# A helical minibinder against the nucleoid-associated protein KKB10_03120

The target was KKB10_03120, a bacterial nucleoid-associated protein, and the sequence studied may be only one domain of it.

Target sequence: MSMFNKLKEVKDMRDQAKQLQNQLSQESVMTSSEGGKINLVMDGNQTVVSLDINPELLTPDKKEELEKGLRNVFNEAVKKIQRVIAQKMQAGNFKMPNLG

The starting design was a three-helix minibinder of 88 residues.

Starting sequence: SLTSGERLLESLKGLPEKERRRRVREYLIAFIEKFDRLAREVSEDGRRRWEEEGSLAAKKALEDVDEYDRDPQPVKKILLGVIAILGE

The site took in a helical stretch of the target from M3 to L24, a short loop around N45, a helix from Q82 to A91, and the tail running on to G100. All structures and changes in binding described here were computed, not measured. Each mutant was compared with the template, the best design up to that point.

## 1. Positions 45 and 88

The first mutant changed D to E at position 45, in the binder's second helix, and E to Q at position 88, its C terminus. D45 had only grazed target M3, and E88 had no lasting partner.

The pair was predicted to strengthen binding, and the mutant became the template. E45 rested against M3, and Q88 formed a hydrogen bond with target Q82. Longer reach at one position or a neutral amide at the other could have helped, but this mutant alone could not separate them.

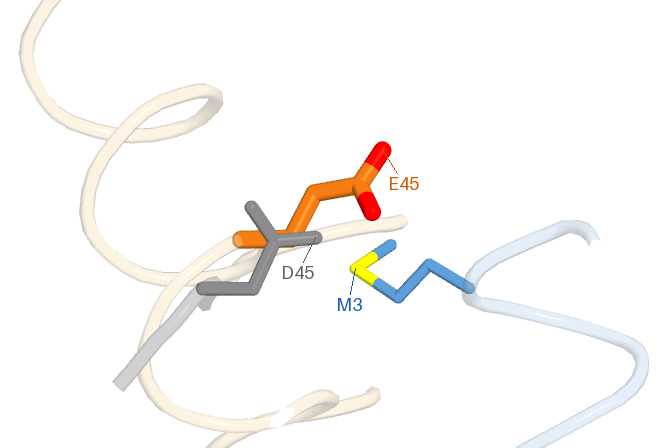
D to E at position 45 beside target M3, with the old side chain in gray, the new one in orange and target residues in blue. Dashes in these pictures mark polar contacts in a single prediction; the description keeps to bonds found in a majority of the models.

## 2. Position 21

R was changed to K at position 21, where the arginine of the second helix had leaned on target Q90.

Predicted binding was about the same, and the template stood. Lysine met Q90 too, suggesting that either long, basic side chain could serve.

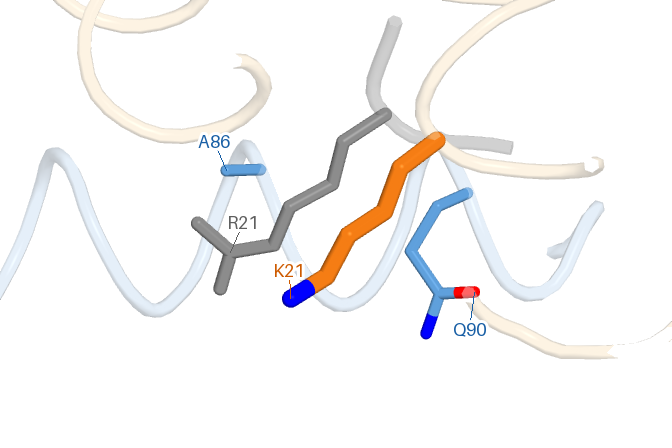
R to K at position 21, with target A86 and Q90.

## 3. Position 31

The mutation was F to M at position 31, in the second helix. The ring had touched both the target's helix, at M13 and A17, and its tail, at P97, N98 and L99.

This mutant was a poorer predicted binder and was set aside. Methionine kept only P97 and L99. Although also hydrophobic, its slender, flexible chain probably could not bridge helix and tail as the broad ring had.

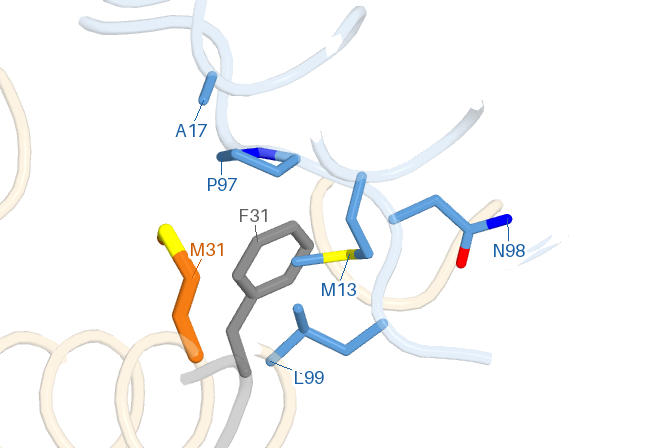
F to M at position 31, with target M13, A17, P97, N98 and L99.

## 4. Position 45

E was changed back to D at position 45, with Q88 left in place. The glutamate had lain against target M3.

By the model, the mutant was less likely to bind, so E45 stayed. Aspartate still touched M3 and even added a salt bridge to target K6, while binder Y27, L28 and F31 altered their contacts with the target's tail. The comparison showed that glutamate was preferred in its own right, although the local contacts did not explain why.

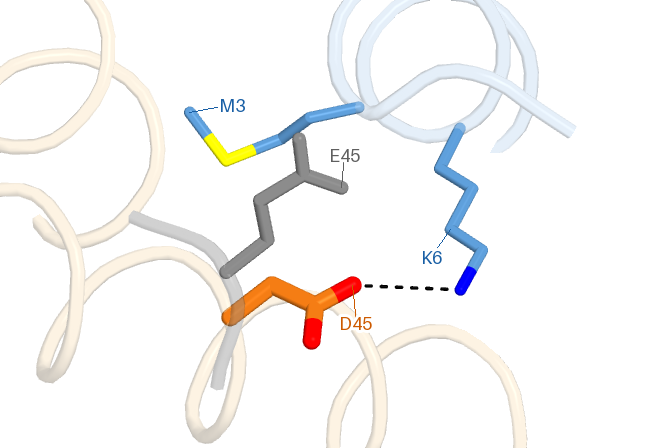
E to D at position 45, with target M3 and K6.

## 5. Positions 5 and 43

This mutant combined G to S at position 5, in the first helix, with S to R at position 43, in the second. G5 had brushed target M96, P97 and N98, while S43 had no steady contact.

The computed score was essentially level, and neither mutation was kept. S5 lay against M96 and hydrogen-bonded to N98, but binder L9 lost M96. R43 found no partner on the target.

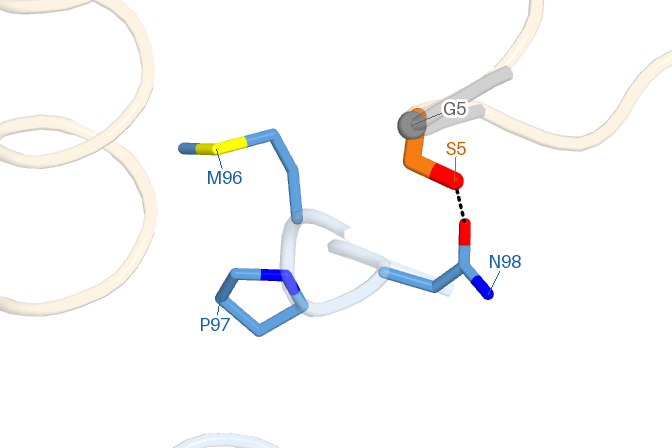
G to S at position 5, with target M96, P97 and N98.

## 6. Position 5

G to S at position 5 was then made alone, at the glycine that had skimmed the target's tail from M96 to N98.

The model rated the mutant about as likely to bind as the template, which was retained. Serine again gained M96 and hydrogen bonds to N98, and binder L9 again lost M96. One contact may simply have replaced another, and exposed hydrogen bonds often add little because water competes for them.

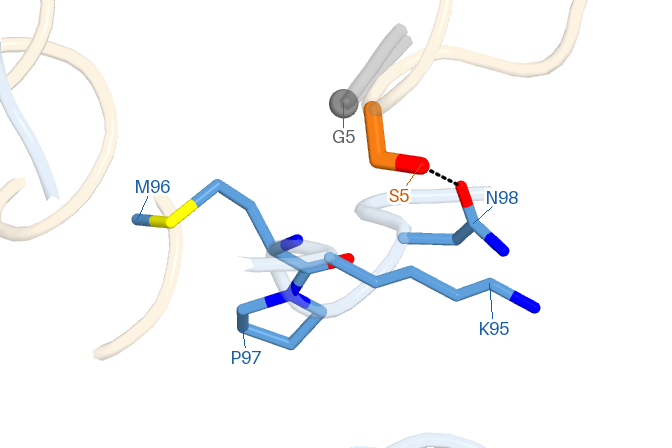
G to S at position 5, with target K95, M96, P97 and N98.

## 7. Position 85

Near the end of the third helix, I was changed to M at position 85. The isoleucine had sat against target Q82 and A86.

No clear change in binding was predicted, and isoleucine stayed. Methionine kept Q82 and traded A86 for the target's own I85, apparently an even exchange of nonpolar contact.

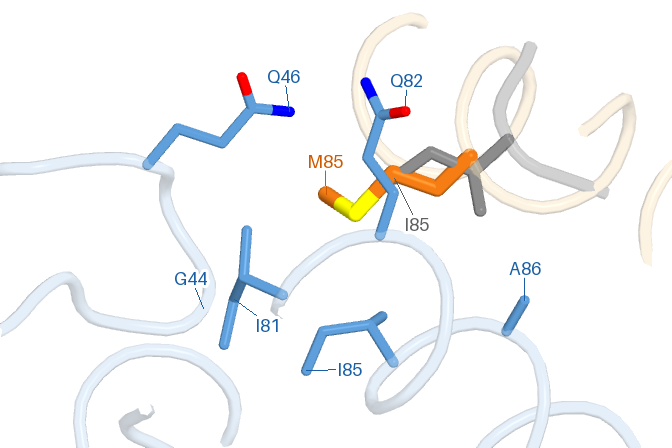
I to M at position 85, with target G44, Q46, I81, Q82, I85 and A86.

## 8. Position 42

V was changed to I at position 42, where the second helix had met target M3, K6 and L7.

The result was a comparable predicted binder and was not adopted. Isoleucine held those contacts and also reached target V10, as did binder L38. There seemed to be room for an extra carbon, but little reward for it.

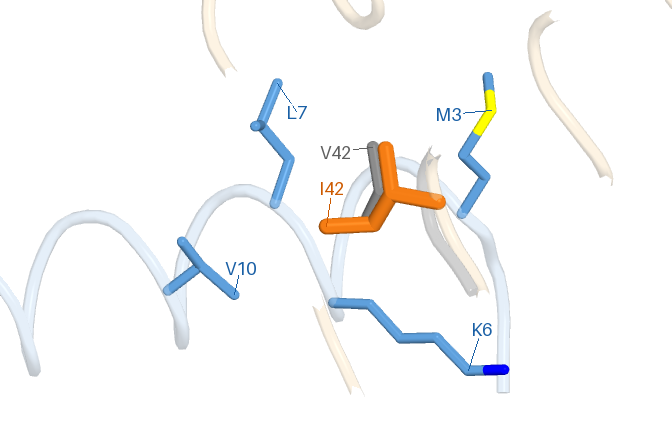
V to I at position 42, with target M3, K6, L7 and V10.

## 9. Position 1

At the binder's N terminus, S was changed to N at position 1. The serine had made no lasting contact with the target.

The prediction hardly moved, leaving the template as it was. Asparagine likewise stayed clear of the target, which probably accounted for the indifference.

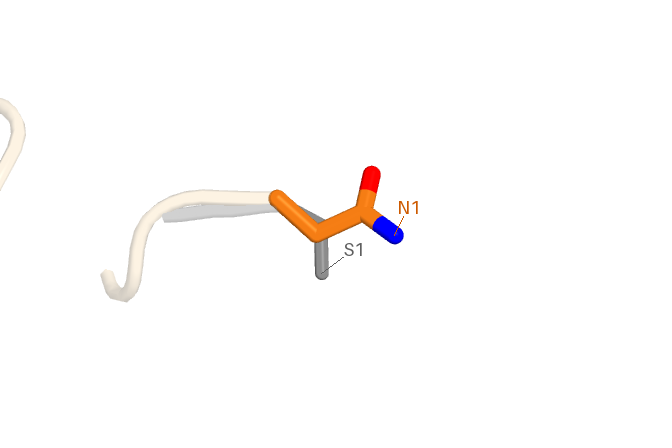
S to N at position 1, with no target residue near enough to be drawn.

## 10. Position 72

P was changed to F at position 72, in the third helix. The proline had had no regular partner on the target.

The mutant was superior by the computed score and became the template, carrying E45 and Q88 with it. F72 settled against target A17. Binder L12 and V24 also gained target Q90, while some contacts with the tail were lost. The ring plausibly covered nonpolar surface left open by the small alanine, and removing proline may also have steadied the binder's helix.

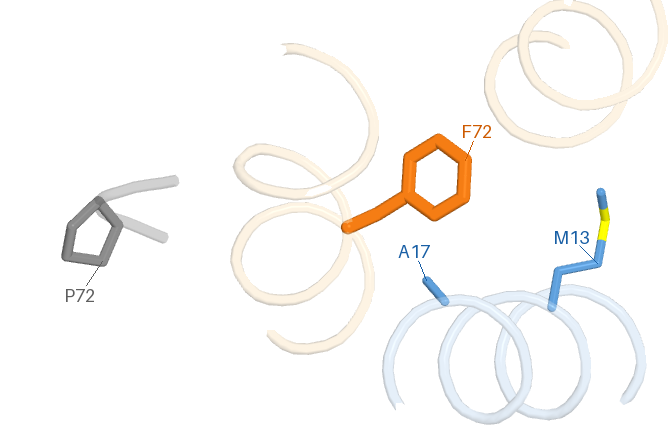
P to F at position 72, with the old binder laid onto the new pose and target M13 and A17 shown.

## 11. Position 4

In the first helix, S was changed to M at position 4. The serine had hydrogen-bonded to target N98 and to the backbone of L99.

Binding was predicted to be much as before, so serine remained. Methionine preserved the backbone hydrogen bond to N98 and lay along target L99 and G100. Packing appeared to compensate for the lost hydroxyl.

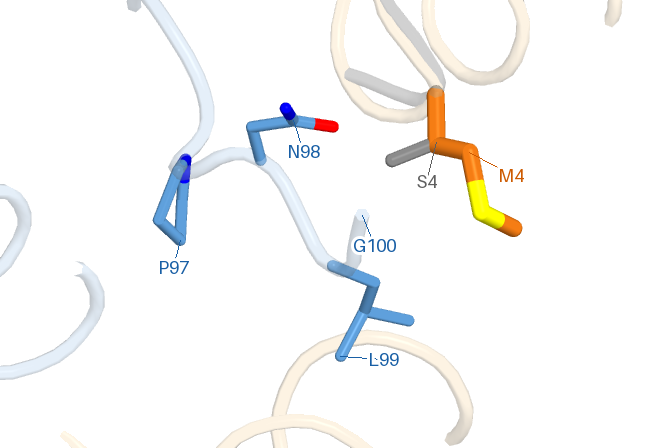
S to M at position 4, with target P97, N98, L99 and G100.

## 12. Position 8

The mutation was L to D at position 8, also in the first helix, where leucine had rested on target M96.

It was predicted to weaken binding and was discarded. Aspartate made no steady contact, and binder S4 lost its hydrogen bonds to target N98 and L99. A short, charged side chain is ill suited to methionine, and losing the leucine probably loosened this helix's hold on the tail.

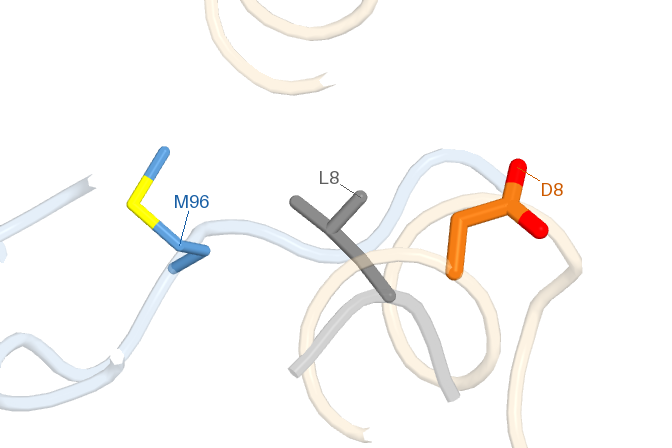
L to D at position 8, with target M96.

## 13. Positions 64 and 81

The third helix received D to N at position 64 and G to A at position 81. D64 had touched target L7, and G81 had scarcely reached target Q82.

The model saw little difference in binding, and the template was unchanged. N64 stayed on L7 and A81 pressed against Q82, while binder I78 lost target Q46. The mutations may each have been mild, or may have offset one another.

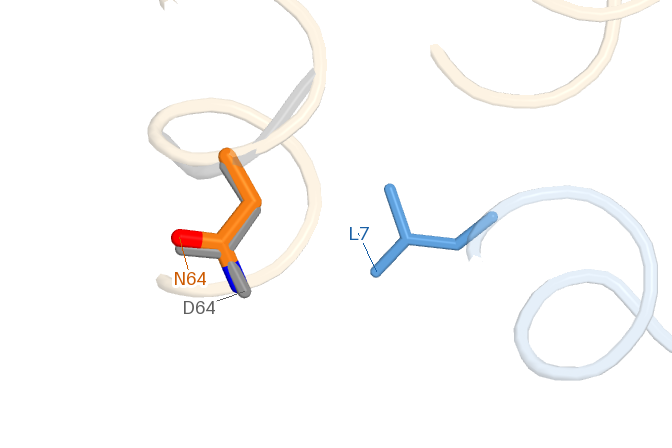
D to N at position 64, with target L7.

## 14. Position 85

I was changed to N at position 85. In this template, the isoleucine had contacted target Q82, R83 and A86.

The mutant was roughly an equal predicted binder and was not carried forward. Asparagine retained only A86. Since methionine had also made little difference, this position probably contributed little despite its contacts.

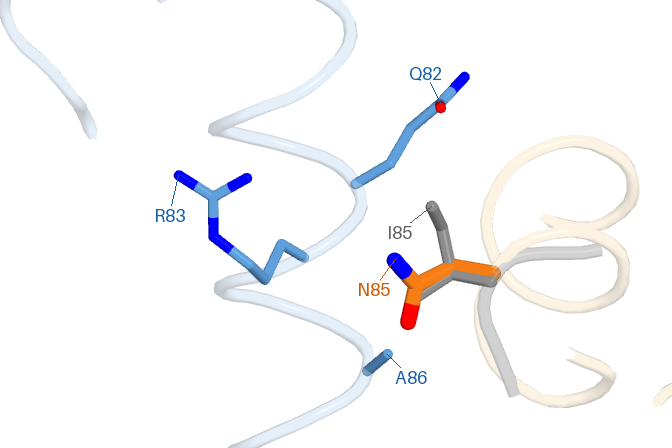
I to N at position 85, with target Q82, R83 and A86.

## 15. Position 49

R was changed to L at position 49, in the second helix. The arginine had lain against target M3 and F4.

By the computed score the two designs were about even, and arginine was kept. Leucine touched M3 but not F4, while binder A61 gained M3. The positive charge seemed unnecessary beside these nonpolar residues.

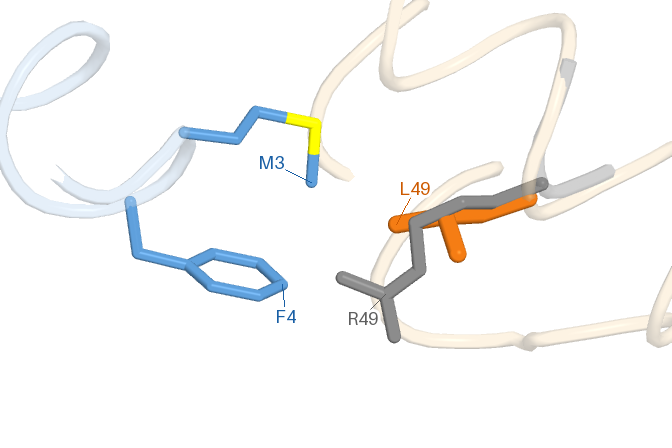
R to L at position 49, with target M3 and F4.

## 16. Position 31

F was changed to V at position 31, where the ring had spanned target M13, P97 and L99.

Valine made the design less likely to bind, by the model, and was rejected. Like methionine, it kept P97 and L99 but lost M13. The shared loss suggested that this position needed a side chain broad enough to reach the target's helix and tail together.

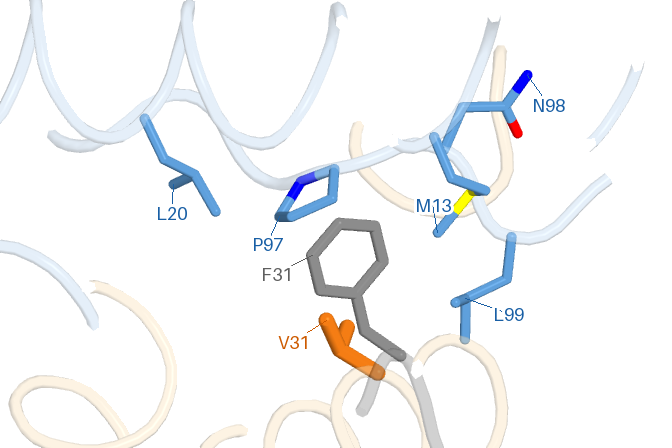
F to V at position 31, with target M13, L20, P97, N98 and L99.

## What the predictions favored

The best design was mutant 10, which carried D to E at position 45, P to F at position 72 and E to Q at position 88. It was a far better predicted binder than the starting design, and its interface was modelled with confidence.

Final sequence: SLTSGERLLESLKGLPEKERRRRVREYLIAFIEKFDRLAREVSEEGRRRWEEEGSLAAKKALEDVDEYDRDFQPVKKILLGVIAILGQ

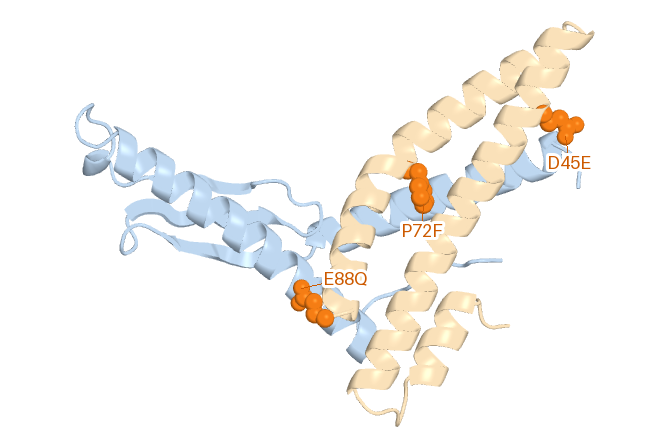
The final complex, with the target in pale blue, the binder in pale orange and side chains that differ from the start as orange spheres.

The predictions favored hydrophobic side chains of suitable size at the binder's key positions: an aromatic ring at 31 between target M13 and the tail's P97 and L99, leucine at 8 against target M96, and phenylalanine at 72 over target A17. At 45, beside target M3, glutamate was preferred to aspartate. Q88 was carried along, but its own contribution was never isolated.

Other modelled contacts went untested. They included binder Y27 and L28 on the tail, and salt bridges from binder K34 to target E9 and from binder E41, E67 and D71 to target K6, R14 and K18. Binder positions 1, 4, 5, 21, 42, 49 and 85 tolerated the substitutions tried, and an added contact or salt bridge was no guarantee of a predicted gain. The changes to avoid, by the model, were a smaller, nonaromatic side chain at 31, an acid at 8 and a shortened acid at 45.